# Designing an antibody Fv against an Actinomycetes OsmC-like protein

Target, the OsmC-like protein: MLIGSETVDGVFTPGELLKIALAACSGMSSDQPLARRLGEDYQVRIDVSGPADREQERYPVLDEKMVIDLSALTPEERARVLTVVERAVDQVCTVGRTLKAGAEVNFAVDARSHEDR

Starting Fv, each chain numbered sequentially: VH: DVQLQESGPSLVKPSQTLSLTCSVTGDSVTSQLWSWIRKFPGNRLEYMGYVGKGGGTYYNPSLKSRISITRDTSKNQYYLDLNSVTTEDTATYYCANSKFEYWGQGTLVTVSA VL: DIVLTQSPATLSVTPGNSVSLSCRASQSVDSWLHWYQQKSHESPRLLIKFANILESGIPSRFSGSGSGTDFTLSINSVETEDFGMYFCQQIQSYPYTFGGGTKLEIK

Predicted starting complex, target first:
Amino acid sequence: MLIGSETVDGVFTPGELLKIALAACSGMSSDQPLARRLGEDYQVRIDVSGPADREQERYPVLDEKMVIDLSALTPEERARVLTVVERAVDQVCTVGRTLKAGAEVNFAVDARSHEDR
Amino acid sequence: DVQLQESGPSLVKPSQTLSLTCSVTGDSVTSQLWSWIRKFPGNRLEYMGYVGKGGGTYYNPSLKSRISITRDTSKNQYYLDLNSVTTEDTATYYCANSKFEYWGQGTLVTVSA
Amino acid sequence: DIVLTQSPATLSVTPGNSVSLSCRASQSVDSWLHWYQQKSHESPRLLIKFANILESGIPSRFSGSGSGTDFTLSINSVETEDFGMYFCQQIQSYPYTFGGGTKLEIK
């Protein structure tokens, strides 16, 4: 996987990877309740947006939009699916829960000599 | 559930600092990002800035040198200070939550000599 | 800054008829756009989030469509309580910006 600036084709920026991780986690957290109600071959897309605060260099808000076809369900079934999905994403998504709580991050440098490989 | 209420003076003289309070009930001021927005005469809305969950702030570049947004977790309030006001700062000021679901009632501040 | 241009500035309609309000962005905002209603002496009221998702408690006669640069708020069978100002807002990038508004008034 290639990581680089936003101007380089074929690579993801670190901010894009963060958003992809959040979307993937939300999708995985909601998979079992969705598959149970719609079948294992259901289709879903999760869009994520989060404008960067360029002064503080962070994403103060991340928004997710789940796009899924529930047209085969009754209104009551749709309401139930929405409730269960929201609950699952809120309770199960480790990436989302980590972002909401904020993790402590520690950084260290191992300054190796030119003799190493 | 969440309620927001602006308070502060309705009249401020030019060159002074406009100071407003937003009181939050039904949620903690540390639980999400909170914003200030203003509406000028003539229906133009301007996003002014926010204070985030961790206390960091964002200010619209149009206001950056004059604006300060702070909070007080013990009072469950956050604040707007706008320095060196002119008559062009006359507007209705609103506080709002991160998703813009909840807004205060708005407070009209007139800047006049 | 992303400029949102709303048209028309004023829209006169007889209750019972349907209307569409336009919001055009100066650059793509994908689907990261909200719609608000503001009646006289009230705060803005969120109607539609993320271009097409109806906010809880909003009547189903309201709907949103569009993506990228062109967005539409539709009101099916306008009711007398719907008259007032309507604003779009982009949340794609800071600073968030609003359109100039459309006034919906009785014909």
């Amino acid at each position: 996987m290639l990581i680089g600036s936003e101007t380089v084709d074929g690579v993801f920026t670190p901010g894009e990877l963060l958003k992809i991780a959040l979307a993937a986690c939300s999708g995985m957290s909601s998979d079992q309740p969705l598959a149970r109600r719609l079948g294992e071959d259901y289709q879903v897309r999760i869009d994520v947006s989060g404008p960067a605060d360029r002064e503080q260099e962070r994403y103060p808000v991340l928004d997710e939009k789940m796009v899924i076809d529930l047209s085969a369900l009754t209104p009551e079934e749709r309401a139930r699916v929405l409730t269960v999905v929201e609950r699952a994403v809120d309770q199960v998504c480790t990436v989302g829960r980590t972002l909401k709580a904020g993790a402590e991050v520690n950084f260290a440098v191992d300054a190796r000599s030119h003799e190493d490989r | 559930d969440v309620q927001l209420q602006e308070s502060g003076p309705s009249l401020v003289k030019p060159s002074q600092t406009l100071s407003l309070t937003c009181s939050v009930t039904g949620d903690s001021v540390t639980s999400q990002l909170w914003s200030w927005i203003r509406k000028f005469p003539g229906n133009r809305l301007e996003y002014m800035g926010y204070v985030g969950k961790g206390g960091g702030t964002y200010y619209n570049p149009s206001l950056k040198s004059r604006i300060s947004i702070t909070r007080d977790t013990s009072k469950n309030q956050y604040y707007l200070d706008l320095n060196s006001v002119t008559t062009e700062d006359t507007a209705t000021y609103y506080c709002a939550n991160s998703k813009f679901e909840y807004w205060g009632q708005g407070t009209l501040v007139t800047v006049s000599a | 800054d992303i400029v949102l241009t709303q048209s028309p500035a004023t829209l006169s309609v007889t209750p019972g008829n349907s209307v569409s309000l336009s919001c055009r962005a100066s650059q793509s905002v994908d689907s990261w756009l909200h719609w608000y209603q503001q009646k006289s002496h009230e705060s803005p009221r969120l109607l539609i989030k993320f271009a097409n998702i109806l906010e809880s408690g909003i009547p189903s006669r309201f709907s949103g469509s569009g993506s990228g640069t062109d967005f539409t708020l539709s009101i099916n069978s306008v009711e007398t309580e719907d008259f007032g100002m309507y604003f779009c807002q982009q949340i794609q990038s800071y600073p968030y910006t609003f359109g100039g508004g459309t006034k919906l008034e009785i014909k």

Every structure and binding outcome here comes from computation rather than experiment.

## Variant 1

Q: Heavy-chain CDR-H2 Gly54 has no steady target contact, and Tyr58 grazes target Asp53 and Gln56. Characterise the predicted binding outcome of Gly54→Asn + Tyr58→Trp.

A: Improved predicted binding, making this the running best. Trp58 rests against target Asp53, Asn54 brushes target Arg58, and light-chain Tyr96 now meets target Pro51. The larger ring may fit this target loop more snugly, though neither mutation is tested alone.

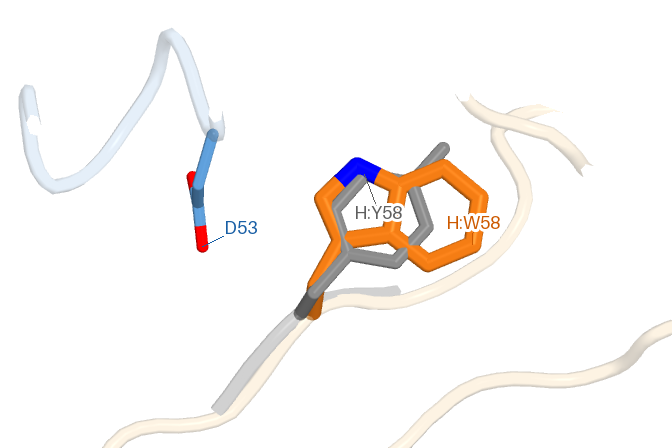
Heavy-chain Tyr58→Trp beside target Asp53, with the old side chain gray, the new one orange and the target blue. Dashes in these pictures mark polar contacts in a single prediction; the description keeps to bonds found in a majority of the models.

## Variant 2

Q: Heavy-chain Leu33 (CDR-H1) grazes target Pro60 and Val61, heavy-chain Trp58 lies against target Asp53, and light-chain Ser31 (CDR-L1) brushes target Lys65. What is the predicted net effect of heavy-chain Leu33→Glu + Trp58→Leu + light-chain Ser31→Arg?

A: A large net loss in predicted binding. The Fv cannot be placed reliably. Possible causes include charge beside a nonpolar patch, a missing ring and arginine near a lysine.

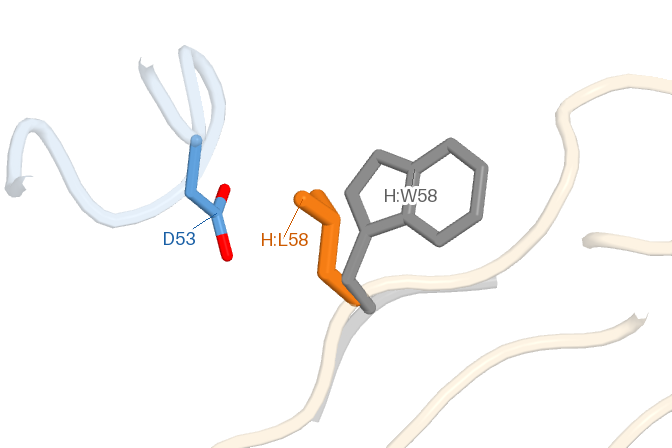
Heavy-chain Trp58→Leu near target Asp53, laid onto the earlier design's pose.

## Variant 3

Q: Heavy-chain Ser98 (CDR-H3) skims target Val61. Light-chain Phe50 (CDR-L2) lies against target Asp63 and Lys65, with a backbone hydrogen bond to the latter. Explain briefly how heavy-chain Ser98→Lys + light-chain Phe50→Tyr changes predicted binding.

A: It sharply erodes predicted binding. No dependable pose emerges. The long lysine or added hydroxyl may crowd the interface.

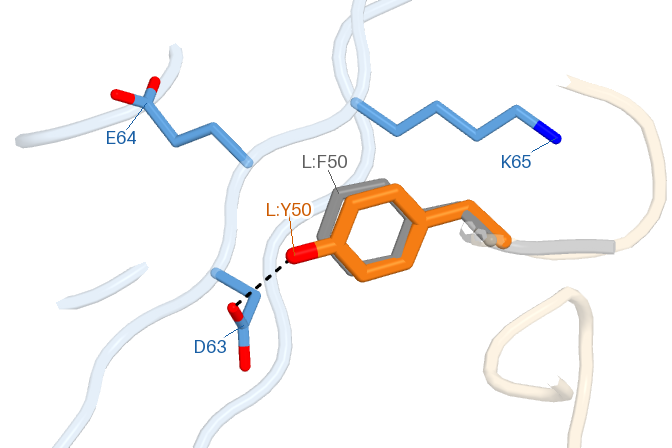
Light-chain Phe50→Tyr beside target Asp63, Glu64 and Lys65.

## Variant 4

Q: Light-chain Asn52 (CDR-L2) hydrogen-bonds to target Lys65, and light-chain Gln92 (CDR-L3) grazes target Ser49 and Pro51. Characterise the predicted outcome of Asn52→Asp + Gln92→Lys.

A: Improved predicted binding, and both mutations join the running best. Asp52 forms a salt bridge with target Lys65, while Lys92 keeps the same light contacts. The charge pair is a plausible explanation, but Lys92 may contribute.

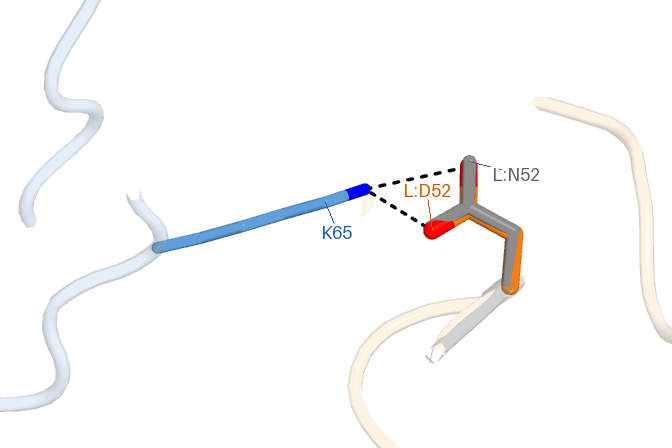
Light-chain Asn52→Asp beside target Lys65.

## Variant 5

Q: Heavy-chain Trp58 rests on target Asp53, and light-chain Lys92 skims target Ser49 and Pro51. What is the predicted net effect of restoring the originals, heavy-chain Trp58→Tyr + light-chain Lys92→Gln?

A: A large net loss in predicted binding. Tyr58 only grazes target Asp53, light-chain Tyr96 loses target Pro51, and position 92's contacts are unchanged. This mirrors variant 1, suggesting that tryptophan helps seat the target loop.

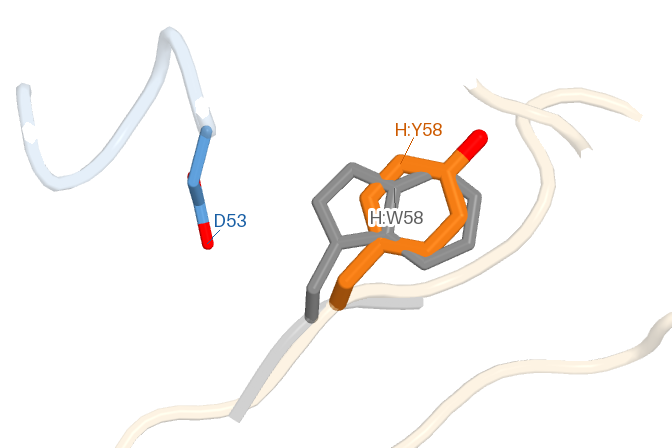
Heavy-chain Trp58→Tyr beside target Asp53.

## Variant 6

Q: Heavy-chain Ser98 brushes target Val61. Light-chain Asp52 pairs with target Lys65, and light-chain Ile53 leans on that lysine. How does heavy-chain Ser98→Pro + light-chain Asp52→Tyr + Ile53→Val change predicted binding?

A: It severely erodes predicted binding. The pose becomes uncertain. Tyrosine cannot supply the salt bridge, valine has less reach, and proline may distort CDR-H3.

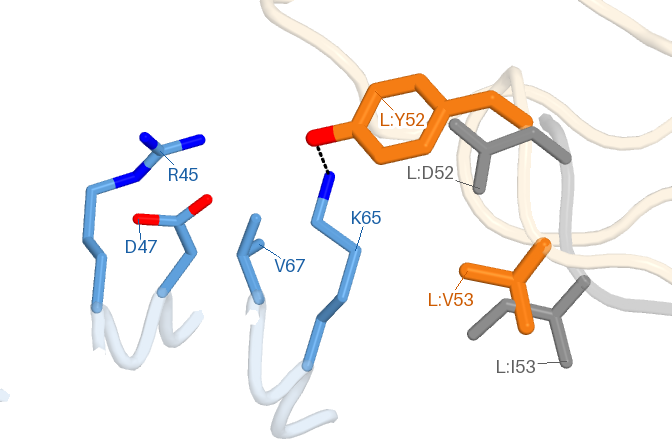
Light-chain Asp52→Tyr + Ile53→Val near target Arg45, Asp47, Lys65 and Val67.

## Variant 7

Q: Light-chain Trp32 (CDR-L1) covers target Asp47, Val48, Ser49, Asp63 and Lys65. Light-chain Ser31 grazes target Lys65, and Lys92 skims target Ser49 and Pro51. Characterise the predicted outcome of Ser31→Gln + Trp32→Ser + Lys92→Val.

A: Impaired predicted binding. Ser32 merely brushes target Ser49, Val92 grazes target Pro51, and light-chain Phe50 loses its packing against target Lys65. Gln31 hydrogen-bonds to that lysine and heavy-chain Leu33 settles onto target Val61, but these apparently cannot replace the broad ring.

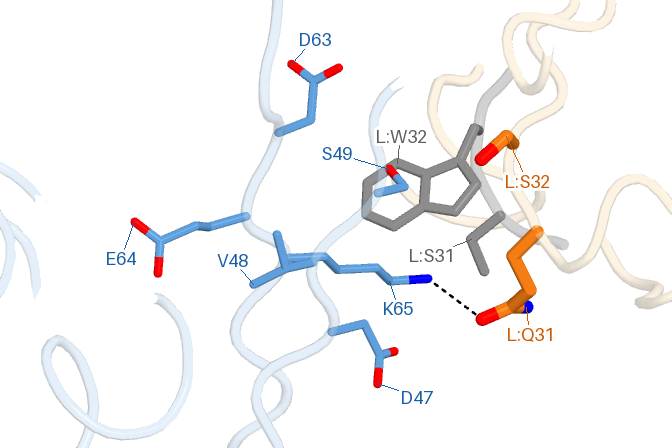
Light-chain Trp32→Ser + Ser31→Gln over target Asp47, Val48, Ser49, Asp63 and Lys65.

## Variant 8

Q: Heavy-chain Tyr50 (CDR-H2) hydrogen-bonds to target Asp53 and rests on Pro60. Light-chain Phe50 contacts target Asp63 and Lys65, while Lys92 grazes target Ser49 and Pro51. What is the predicted net effect of heavy-chain Tyr50→Trp + light-chain Phe50→Leu + Lys92→Arg?

A: A large net loss in predicted binding. Trp50 keeps target Pro60 but loses the hydrogen bond, Leu50 keeps target Lys65 but loses Asp63, and Arg92 stays peripheral. Heavy-chain Trp58 and light-chain Tyr96 also lose their packing, although heavy-chain Leu33 gains on target Val61. The fit probably loosens in several places.

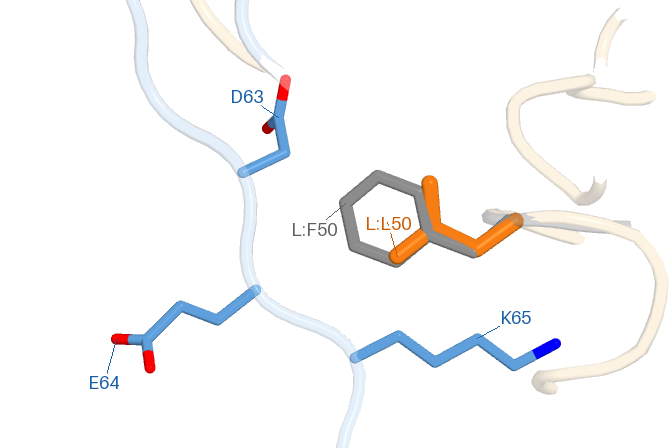
Light-chain Phe50→Leu beside target Asp63, Glu64 and Lys65.

## Variant 9

Q: Light-chain Phe50 and Ile53 both press on target Lys65, Phe50 also meets target Asp63, and Ile91 (CDR-L3) skims target Pro51 and Asp63. How does Phe50→Ser + Ile53→His + Ile91→Leu change predicted binding?

A: It greatly erodes predicted binding. No trustworthy placement is found. Polar replacements may remove the nonpolar support for the target lysine's hydrocarbon stem.

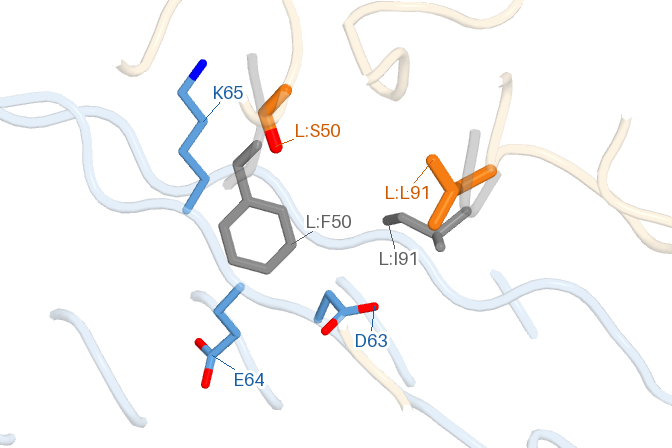
Light-chain Phe50→Ser + Ile91→Leu near target Asp63, Glu64 and Lys65.

## Variant 10

Q: Light-chain Ser31 grazes target Lys65, and Trp32 spans the target strands carrying Asp47 and Asp63. Characterise the predicted outcome of Ser31→Glu + Trp32→Asn.

A: Strongly impaired predicted binding. Glu31 forms a salt bridge with target Lys65 but approaches the like-charged target Asp47. Asn32 offers only a hydrogen bond to target Ser49. Lost packing and repulsion probably outweigh these bonds and heavy-chain Leu33's closer contact with target Val61.

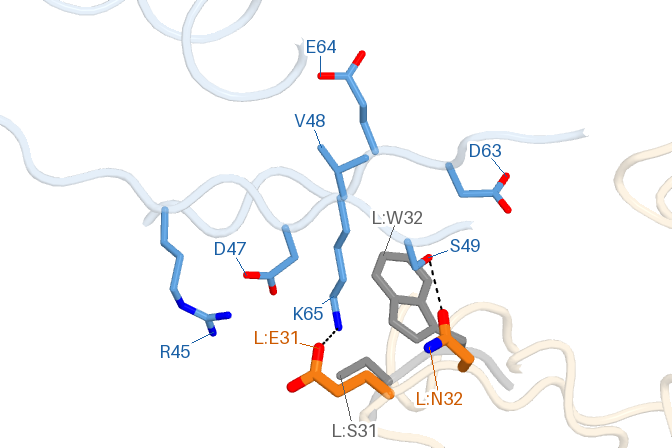
Light-chain Trp32→Asn + Ser31→Glu near target Asp47, Ser49, Asp63 and Lys65.

## Variant 11

Q: Light-chain Asp52 pairs with target Lys65, and Tyr94 (CDR-L3) nestles against target Pro51, Ala52 and Pro60. What is the predicted net effect of Asp52→Ile + Tyr94→Phe?

A: A net loss in predicted binding. Phe94 keeps tyrosine's contacts, but Ile52 has no lasting partner. Target Lys65 gains a hydrogen bond from light-chain Ser31 and loses its backbone bond with light-chain Phe50. The missing salt bridge is the likelier culprit.

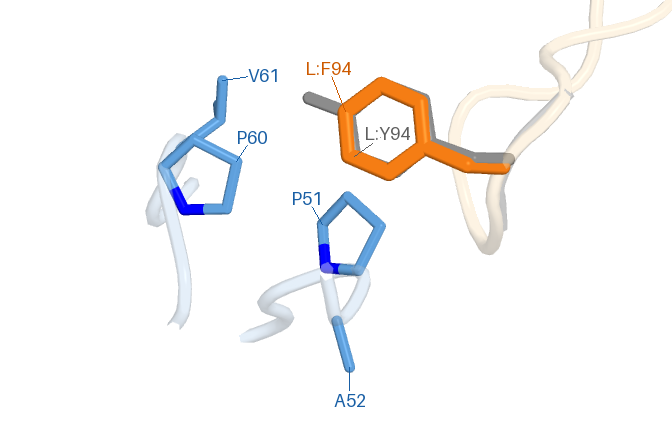
Light-chain Tyr94→Phe among target Pro51, Ala52, Pro60 and Val61.

## Variant 12

Q: Heavy-chain Thr57 (CDR-H2) grazes target Asp53 and Gln56, light-chain Ser31 brushes target Lys65, and light-chain Tyr94 rests on target Pro51, Ala52 and Pro60. How does heavy-chain Thr57→Tyr + light-chain Ser31→Tyr + Tyr94→Phe change predicted binding?

A: It sharply erodes predicted binding. Tyr57 keeps the same faint contacts, Tyr31 skims target Arg45, Asp47 and Lys65, and Phe94 loses target Ala52. These small shifts do not explain so large a drop.

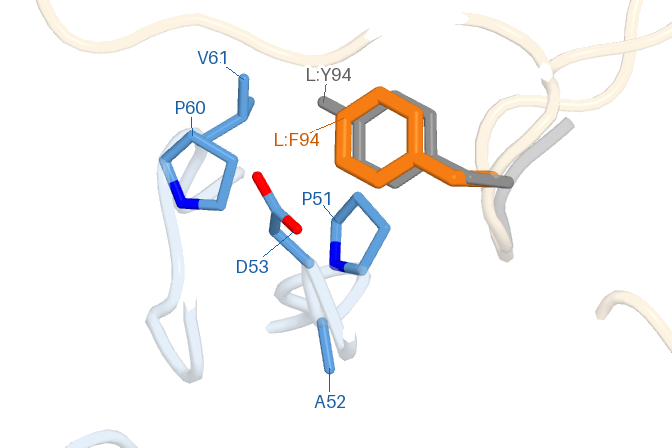
Light-chain Tyr94→Phe near target Pro51, Ala52, Asp53 and Pro60.

## Variant 13

Q: Heavy-chain Trp34 (CDR-H1) has no steady target contact, and heavy-chain Lys53 (CDR-H2) hydrogen-bonds to the backbone of target Lys100. Light-chain Tyr94 meets target Pro51, Ala52 and Pro60. Characterise the predicted outcome of heavy-chain Trp34→Arg + Lys53→Glu + light-chain Tyr94→Phe.

A: Improved predicted binding, and all three enter the running best. Glu53 forms a salt bridge with target Arg58, heavy-chain Asn54 hydrogen-bonds to target Gln56, and heavy-chain Leu33 settles onto target Val61. Phe94 preserves the ring contacts, and Arg34 stays off the target. The charge reversal plausibly helps most, though it is not isolated.

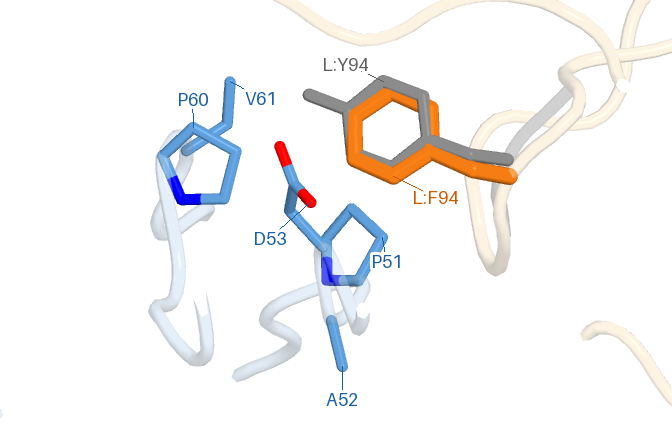
Light-chain Tyr94→Phe beside target Pro51, Ala52, Pro60 and Val61.

## Variant 14

Q: Light-chain Ser31 skims target Lys65, and Phe94 sits against target Pro51, Ala52 and Pro60. What is the predicted net effect of Ser31→Gly + Phe94→Glu?

A: A large net loss in predicted binding. The Fv's position is left in doubt. A carboxylate probably suits this nonpolar patch poorly, and glycine may loosen CDR-L1.

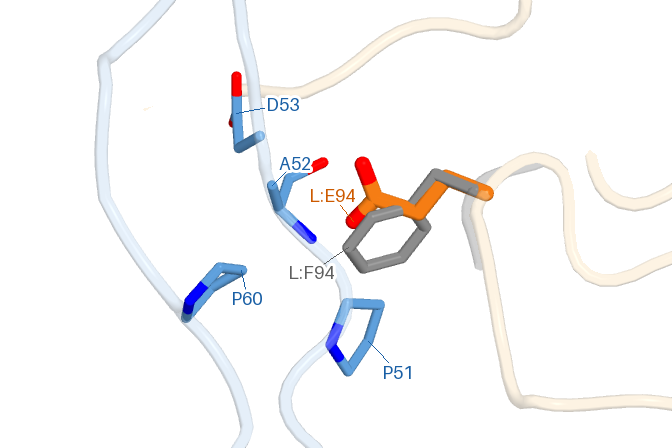
Light-chain Phe94→Glu near target Pro51, Ala52, Asp53 and Pro60, laid onto the earlier design's pose.

## Variant 15

Q: Light-chain Trp32 covers target Asp47, Val48, Ser49, Asp63 and Lys65, while Ile91 grazes target Pro51 and Asp63. How does Trp32→Gln + Ile91→His change predicted binding?

A: It erodes predicted binding. Both new residues hydrogen-bond to target Asp63, but Gln32 packs only against target Ser49. Again, polar bonds seem a poor trade for tryptophan's coverage.

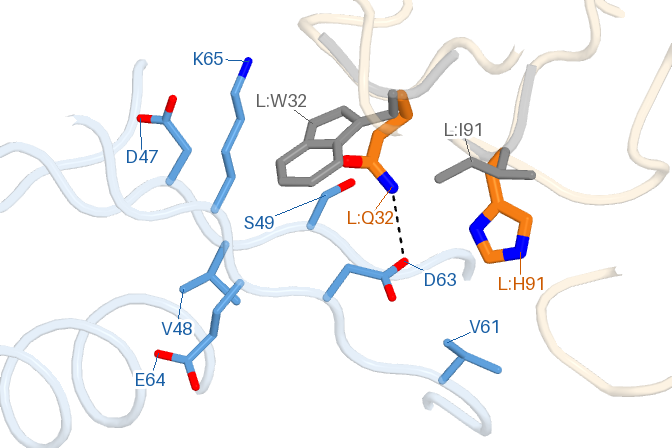
Light-chain Trp32→Gln + Ile91→His near target Asp47, Ser49, Asp63 and Lys65.

## Variant 16

Q: Heavy-chain Leu33 rests on target Pro60 and Val61, and light-chain Ser31 brushes target Lys65. Characterise the predicted outcome of heavy-chain Leu33→Ile + light-chain Ser31→Asn.

A: Essentially unchanged predicted binding, so the running best stands. Ile33 keeps target Val61 but loses Pro60, while Asn31 hydrogen-bonds to target Asp47. The changes may offset each other, or both may be minor.

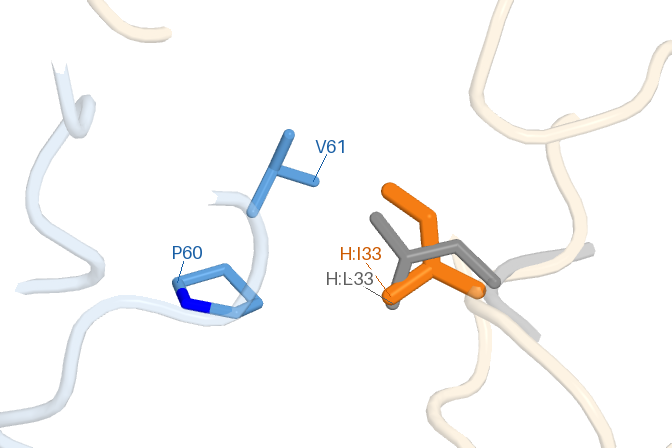
Heavy-chain Leu33→Ile beside target Pro60 and Val61.

## Variant 17

Q: Heavy-chain Glu53 pairs with target Arg58, and light-chain Ile91 skims target Pro51 and Asp63. What is the predicted net effect of heavy-chain Glu53→Val + light-chain Ile91→Met?

A: A large net loss in predicted binding. Val53 finds no steady partner, heavy-chain Asn54 loses its bond to target Gln56, and Met91 only grazes target Pro51. This suggests the salt bridge anchors CDR-H2, although methionine may share the blame.

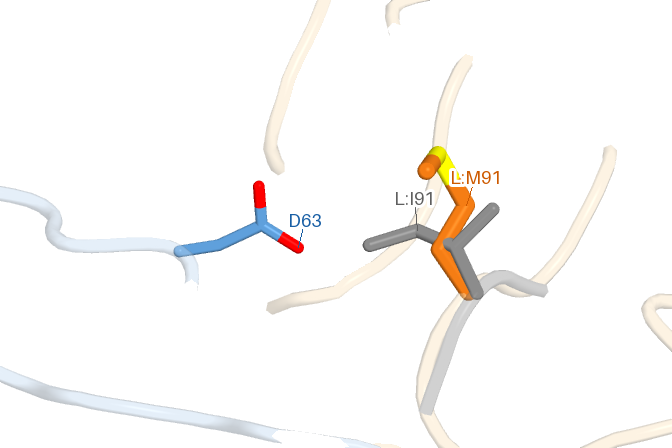
Light-chain Ile91→Met near target Asp63.

## Variant 18

Q: Light-chain Trp32 spans the target strands, Lys92 grazes target Ser49 and Pro51, and Phe94 meets target Pro51, Ala52 and Pro60. How does Trp32→His + Lys92→Asn + Phe94→Met change predicted binding?

A: It severely erodes predicted binding. No reliable pose results. Shrinking one ring and removing another probably weakens two packing sites at once.

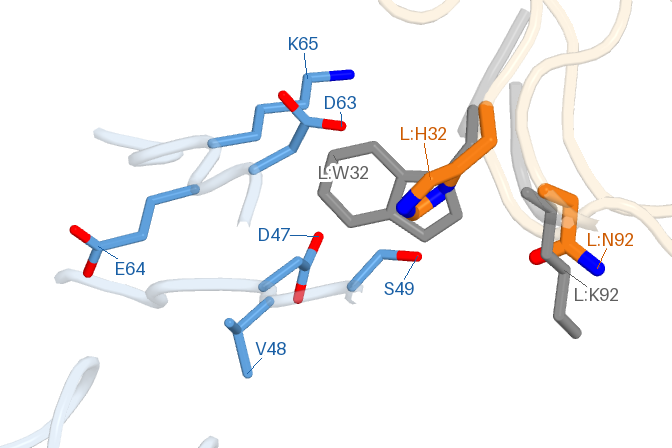
Light-chain Trp32→His + Lys92→Asn near target Asp47, Ser49, Asp63 and Lys65, laid onto the earlier design's pose.

## The final design

The overall best is variant 13, carrying heavy-chain Trp34→Arg + Lys53→Glu + Gly54→Asn + Tyr58→Trp and light-chain Asn52→Asp + Gln92→Lys + Tyr94→Phe. Its predicted binding is far better than the starting design's, with moderate confidence in the modelled interface.

Final Fv: VH: DVQLQESGPSLVKPSQTLSLTCSVTGDSVTSQLRSWIRKFPGNRLEYMGYVGENGGTWYNPSLKSRISITRDTSKNQYYLDLNSVTTEDTATYYCANSKFEYWGQGTLVTVSA VL: DIVLTQSPATLSVTPGNSVSLSCRASQSVDSWLHWYQQKSHESPRLLIKFADILESGIPSRFSGSGSGTDFTLSINSVETEDFGMYFCQQIKSFPYTFGGGTKLEIK

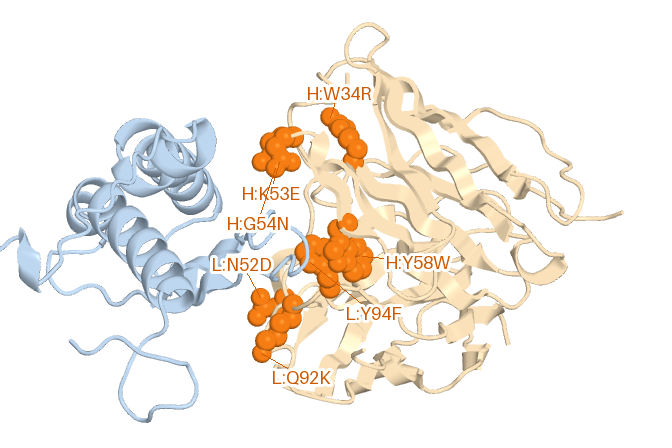
The final complex, with the target pale blue, the binder pale orange and side chains that differ from the start as orange spheres.

## What this target wants

On the target strands, the predictions favor broad aromatic packing from light-chain Trp32 and Phe50, with light-chain Ile53 supporting target Lys65. Every variant replacing either ring fares worse, though always alongside other mutations.

Around target Pro51, Pro60 and Val61, they favor nonpolar surfaces: tyrosine or phenylalanine at light-chain 94, light-chain Tyr96, and leucine or isoleucine at heavy-chain 33. At target Asp53, they favor heavy-chain Trp58 for packing and heavy-chain Tyr50 for its hydrogen bond.

They also favor complementary charges: light-chain Asp52 with target Lys65, and heavy-chain Glu53 with target Arg58, supported by heavy-chain Asn54's bond to target Gln56. Heavy-chain framework Lys64 pairs with target Glu55 but is never varied.

The predictions argue against trading large rings for small polar groups, removing the acidic partners, putting charge against the proline patch, or placing an acid beside target Asp47.